The target is a phosphoribulokinase/uridine kinase domain-containing protein from the Parcubacteria group: MKVLESITKWKSDGVRVIGIEGYSGSGKTTLAHSVARQMDGVKVFSVDDFTPAVELEKFVVLEDPVAILDQYVENQGVAELLQQAELASAAAPIIIEGPFLLYEKSLVHMIEKLVYVDADFAVADVRRFGREGLFEPTEESRKFSDYFKKAYAFYLENYRVKEMADLVVGMDSFNKDGQ

The starting design is a 70-residue minibinder: MKKVSDEQLEELFEEVYKIAKEEGGMSLQEQFALFLKELEKKYGVEADKETQDIVLEIFWKFYDKKKKKQ

The site combines two stretches of the target, Leu102 to Leu114 and Asn158 to Asp166, where Val108, Tyr159 and Met164 offer nonpolar surface among charged neighbours. The binder's second helix lies against target Val108 and Met164, while its third runs past Tyr103 and Tyr159 and forms salt bridges with Arg160 and Glu163. In what follows, residues numbered below 70 belong to the binder and the rest to the target. All structures and changes in binding come from prediction, and none from measurement.

The first step is A33V+W60Y. Binder Ala33, in the second helix, rests on target Val108, and Trp60, in the third, lies against Tyr159, Arg160 and Met164. The pair is predicted to weaken binding. No reliable pose emerges, so crowding at position 33 and a smaller ring at position 60 are both only possible causes.

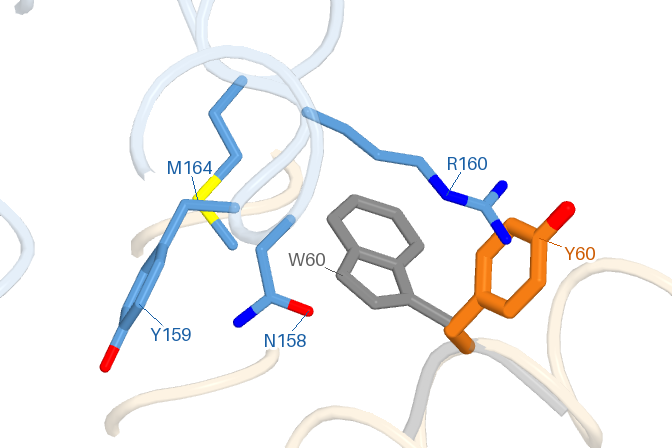
W60Y is overlaid on the earlier pose, with the old side chain gray, the new one orange, and target Asn158, Tyr159, Arg160 and Met164 blue. Only one of the repeated predictions is pictured each time, with dashes for its possible hydrogen bonds; a bond that most other predictions lack is treated as absent in the text.

Again from the starting design, E40K+L56G alters Glu40, which grazes target Lys105, and Leu56, which sits against Asn158 and Tyr159. Predicted binding is weaker, and the binder's placement becomes uncertain. Lysine may repel Lys105, while glycine removes a nonpolar side chain and may loosen the third helix. The two effects cannot be separated.

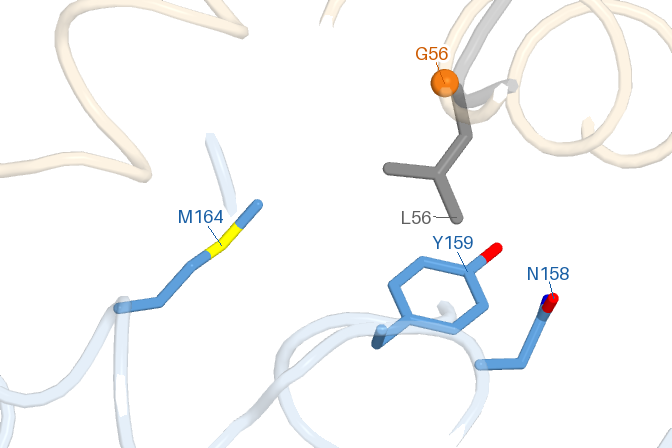
L56G is overlaid on the earlier pose beside target Asn158, Tyr159 and Met164.

W60M changes only the tryptophan that covers target Tyr159, Arg160 and Met164. The swap is predicted to be damaging. There is no dependable structure to inspect, but a flexible methionine probably cannot replace the broad, flat surface of the indole ring.

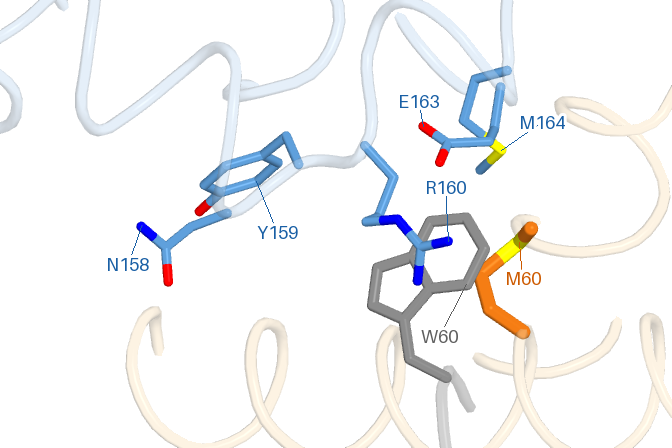
W60M is shown with target Tyr159, Arg160, Glu163 and Met164.

A33R+D53E replaces the alanine on target Val108 and lengthens Asp53, a third-helix residue at the fringe of Tyr103 and Tyr159. This variant is predicted to bind worse and has no well-defined pose. Arginine may be too bulky and polar beside Val108, although the glutamate could also contribute.

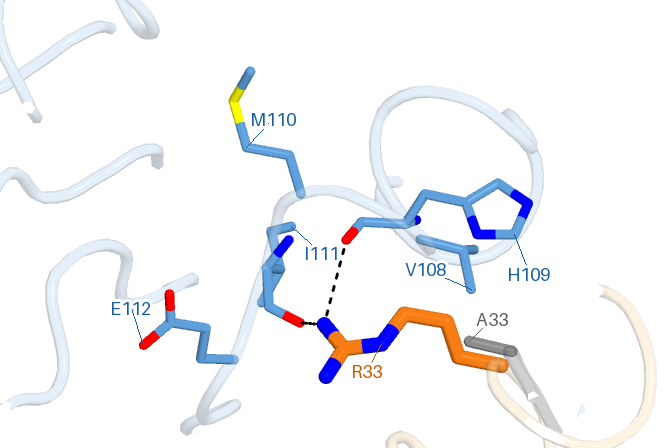
A33R is shown near target Val108, His109, Ile111 and Glu112.

L56R puts a positive charge where leucine meets target Asn158 and Tyr159. It is predicted to weaken binding, so the starting design remains the running best. The new contacts are uncertain, but a charged group plausibly suits this patch less well than a compact hydrocarbon.

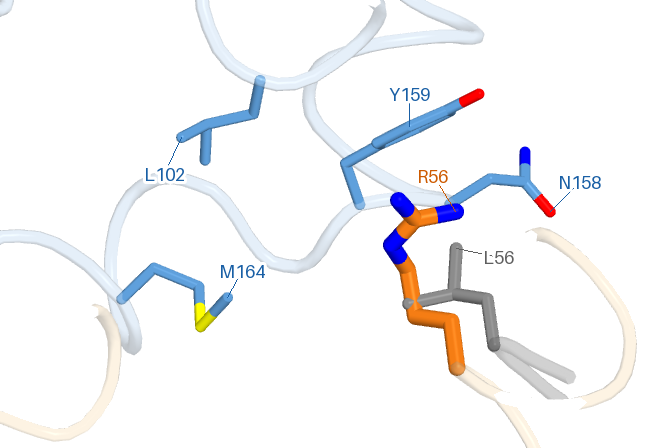
L56R is shown with target Leu102, Asn158, Tyr159 and Met164.

A47Y enlarges a residue in the loop between the two helices, where alanine only brushes target Lys105. Predicted binding is much stronger, and the variant becomes the running best. Tyr47 lies along Lys105 and hydrogen-bonds to Tyr159, while binder Gln52 shifts its hydrogen bond from the backbone of Tyr103 to its side chain. The gain may come from tyrosine reaching both stretches of the site.

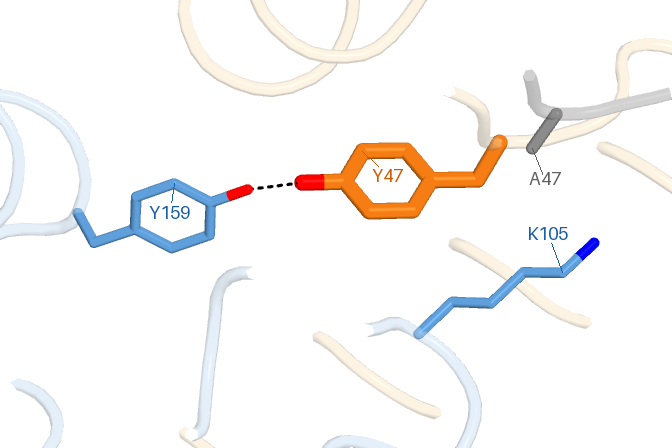
A47Y is shown with target Lys105 and Tyr159.

Y47D exchanges that tyrosine, with its contacts to target Lys105 and Tyr159, for a short acid. The swap is predicted to be strongly damaging and is set aside. Asp47 forms a salt bridge with Lys105, but the bond to Tyr159 disappears and binder Gln52 loses its hold on Tyr103. In this setting the new charge pair, even with polar contacts gained elsewhere, apparently cannot cover those losses.

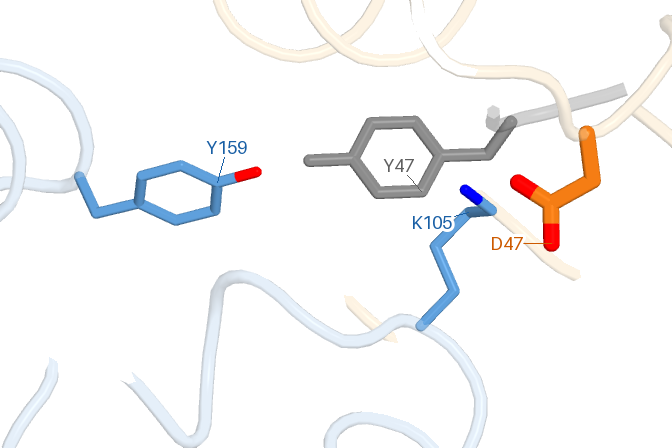
Y47D is shown beside target Lys105 and Tyr159.

Q29Y+L56R changes Gln29, a second-helix residue hydrogen-bonded to the backbone of target Val108, together with Leu56, which rests on Tyr159. The variant is predicted to bind far worse than the running best and cannot be placed reliably. The earlier result for L56R makes arginine a suspect, but this step does not isolate either swap.

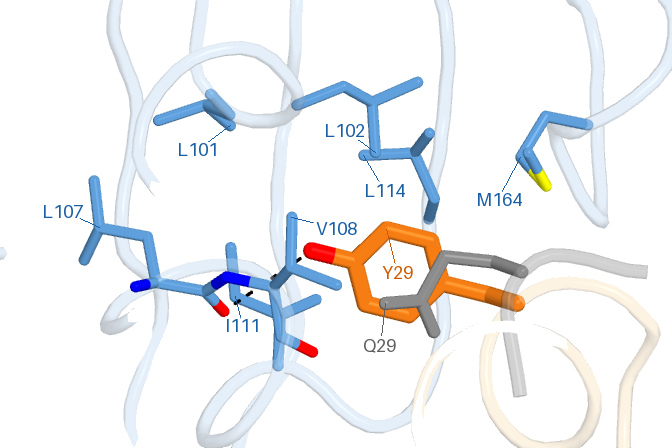
Q29Y is shown among target Leu102, Val108, Ile111, Leu114 and Met164.

A33T adds a branched side chain where alanine sits on target Val108. Predicted binding is much weaker. Thr33 only skims Val108 and His109, and hydrogen bonds elsewhere rearrange, with the one from binder Tyr47 to Tyr159 among those lost. Even modest bulk here may shift the helix, and threonine also favors helices less than alanine does.

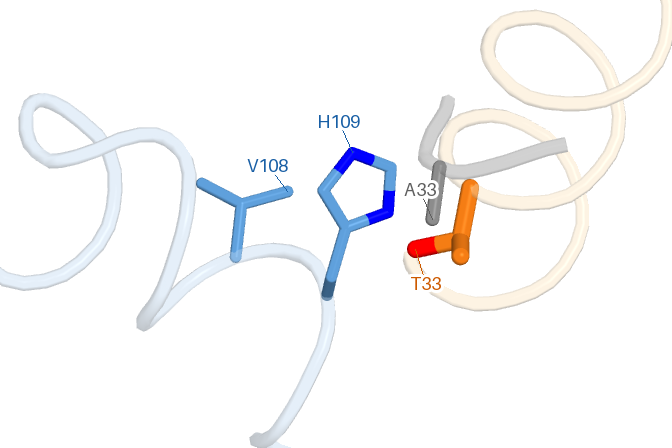
A33T is shown with target Val108 and His109.

S27Y+K37R alters Ser27, a loop residue in marginal contact with target Glu112 and Asp166, and Lys37, which reaches His109 from the second helix. The pair is predicted to weaken binding greatly. No trustworthy pose results, so contacts cannot explain the loss or assign it to either swap.

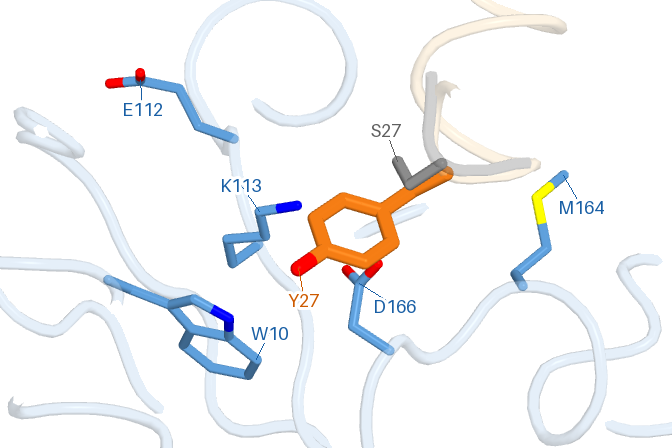
S27Y is overlaid on the earlier pose near target Glu112, Lys113, Met164 and Asp166.

Y47D+Q52Y removes the tyrosine touching target Lys105 and Tyr159 and introduces one in the third helix, where Gln52 leans on and hydrogen-bonds to Tyr103. The combination is predicted to be advantageous, and both swaps are carried forward. Asp47 pairs with Lys105, while Tyr52 hydrogen-bonds to the backbone of Leu102 and nestles among Tyr103, Lys105 and Val108. Since Y47D alone is strongly unfavorable in the same background, Q52Y makes the difference, perhaps by restoring the contact with Tyr103 that glutamine loses in the presence of Asp47.

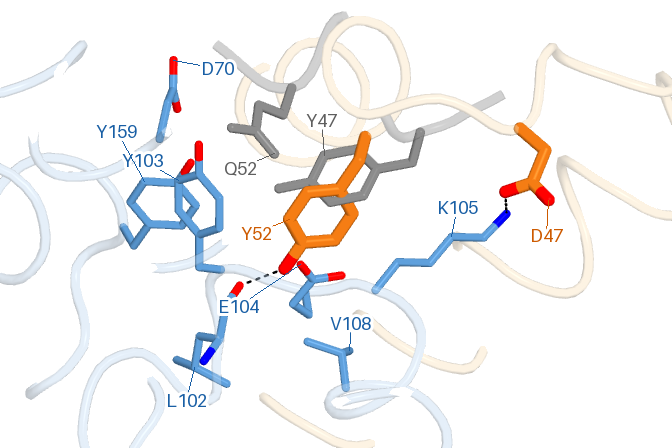
Y47D+Q52Y is shown with target Leu102, Tyr103, Lys105, Val108 and Tyr159.

Q29Y is next made alone, replacing a glutamine that touches target Ile111 and hydrogen-bonds to the backbones of Val108 and Ile111. It is predicted to strengthen binding and joins the running best. Tyr29 keeps those bonds, adds a main-chain hydrogen bond with Met164, and settles among Leu102, Val108, Ile111, Glu112, Leu114 and Met164. It seems to fill a largely nonpolar hollow while satisfying the backbone groups lining it. This also points to L56R as the likely liability in the earlier pair, although the background differs.

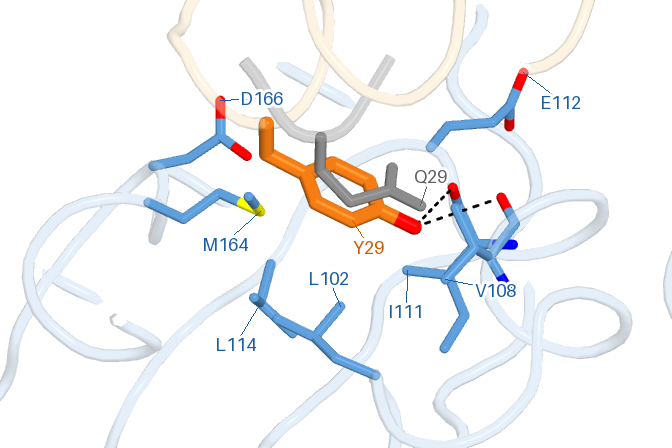
Q29Y is shown with target Leu102, Val108, Ile111, Glu112, Leu114 and Met164.

Y29H puts a smaller, more polar ring where tyrosine spans the hollow from target Leu102 and Val108 to Met164. The variant is predicted to bind worse. His29 hydrogen-bonds to the backbones of Ile111 and Glu112 and still touches Leu114 and Met164, but it no longer reaches Leu102 or Val108. Incomplete filling is the likely cost.

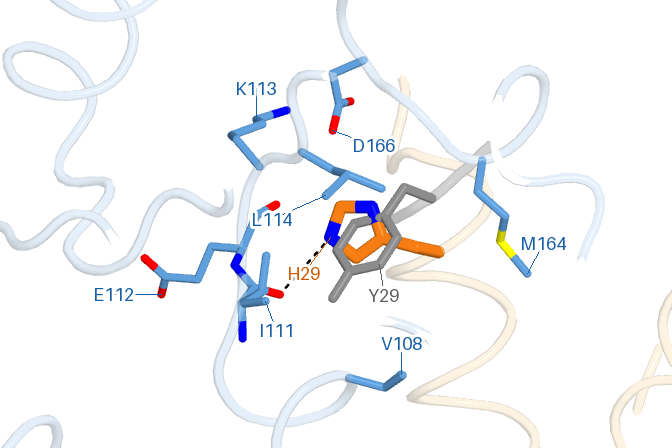
Y29H is shown with target Val108, Ile111, Glu112, Leu114 and Met164.

W60E substitutes an acid for the tryptophan, which now lies across target Arg160, Glu163 and Met164. The swap is predicted to be severely damaging and leaves no credible pose. Glutamate could in principle pair with Arg160, but it probably gives up too much nonpolar surface and may repel Glu163.

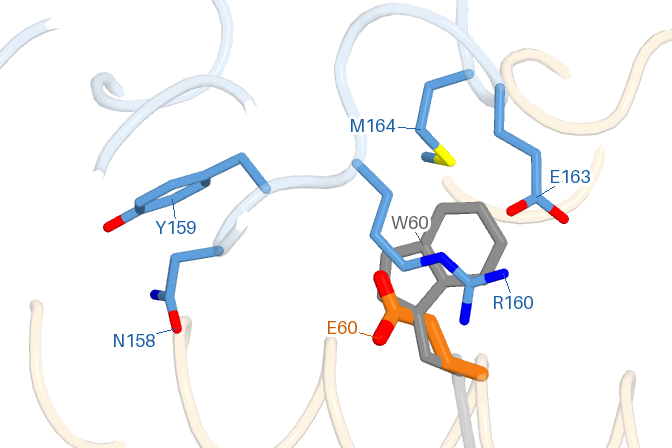
W60E is shown beside target Tyr159, Arg160, Glu163 and Met164.

Y52A removes the side chain that hydrogen-bonds to the backbone of target Leu102 and contacts Leu102 through Lys105. It is predicted to be tolerated, with binding about unchanged, and the running best keeps Tyr52. Ala52 still touches Tyr103 and makes a main-chain hydrogen bond with it. Binder Phe32 and Leu36 pick up Leu102 and Lys105, respectively, while the salt bridges from Glu40 and Asp47 to Lys105 are lost. The interface seems able to readjust, so the ring at position 52 is dispensable, at least with Tyr29 present.

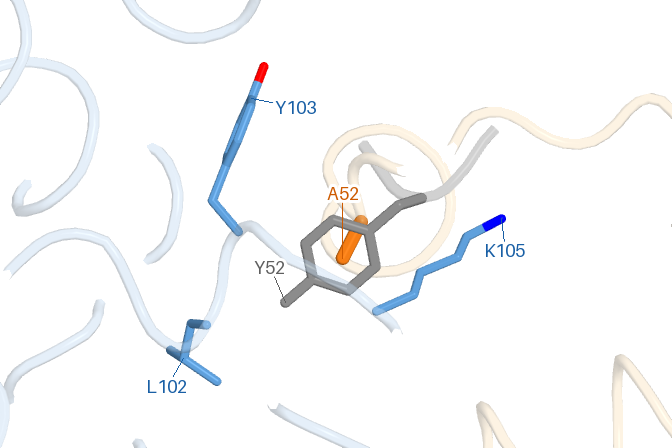
Y52A is shown with target Leu102, Tyr103 and Lys105, the old binder overlaid on the new pose.

S27G removes the loop hydroxyl that now hydrogen-bonds to target Asp166. Predicted binding is essentially the same, and Ser27 stays. Glycine hardly reaches Asp166, while binder Tyr29 gains contact with Lys113 and Tyr52 with Val108. The hydrogen bond may be worth little, or the added packing may offset it.

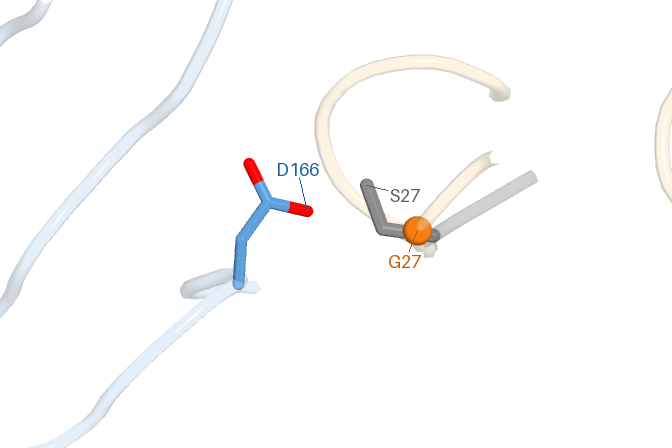
S27G is shown beside target Asp166.

E40N+D47A neutralizes both acids that form salt bridges with target Lys105, of which Glu40 also hydrogen-bonds to His109. Predicted binding is far weaker. Asn40 makes no lasting contact, Ala47 merely rests on Lys105, and binder Tyr52 loses its packing against Leu102 and Tyr103. Because Y52A loses the same salt bridges without penalty, the cause may include the missing His109 bond or the disturbed packing, and neither swap can be blamed alone.

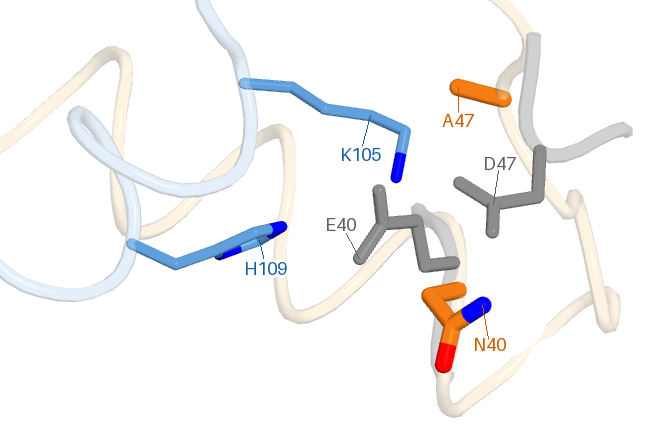
E40N+D47A is shown with target Lys105 and His109.

The best design overall carries Q29Y+A47D+Q52Y, has a confidently modelled interface, and is predicted to bind far better than the start: MKKVSDEQLEELFEEVYKIAKEEGGMSLYEQFALFLKELEKKYGVEDDKETYDIVLEIFWKFYDKKKKKQ

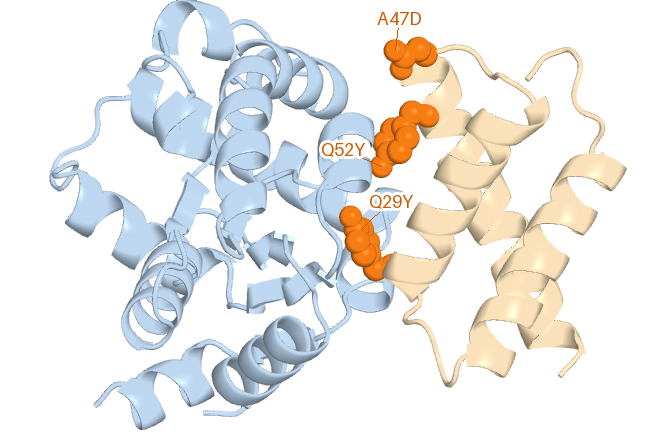
The whole final complex is shown with the target pale blue, the binder pale orange and the side chains that differ from the start as orange spheres.

The predictions favor a binder anchored by two large aromatic side chains. At position 29, tyrosine does better than glutamine or histidine, apparently because it fills the hollow around target Leu102, Val108, Ile111 and Leu114 while bonding to the backbone. At position 60, tryptophan over target Arg160, Glu163 and Met164 is preferred to methionine or glutamate. The models also favor nonpolar Leu56 against target Tyr159 and a small residue, alanine, at position 33.

Around target Tyr103 and Lys105, the preferred chemistry depends on the neighbours. Position 47 favors tyrosine when position 52 is glutamine, whereas aspartate serves well alongside Tyr52. In the best design, position 52 tolerates alanine and position 27 tolerates glycine. The predictions argue against shrinking either aromatic anchor, adding bulk at position 33, placing arginine at position 56, or removing the acids at positions 40 and 47 together.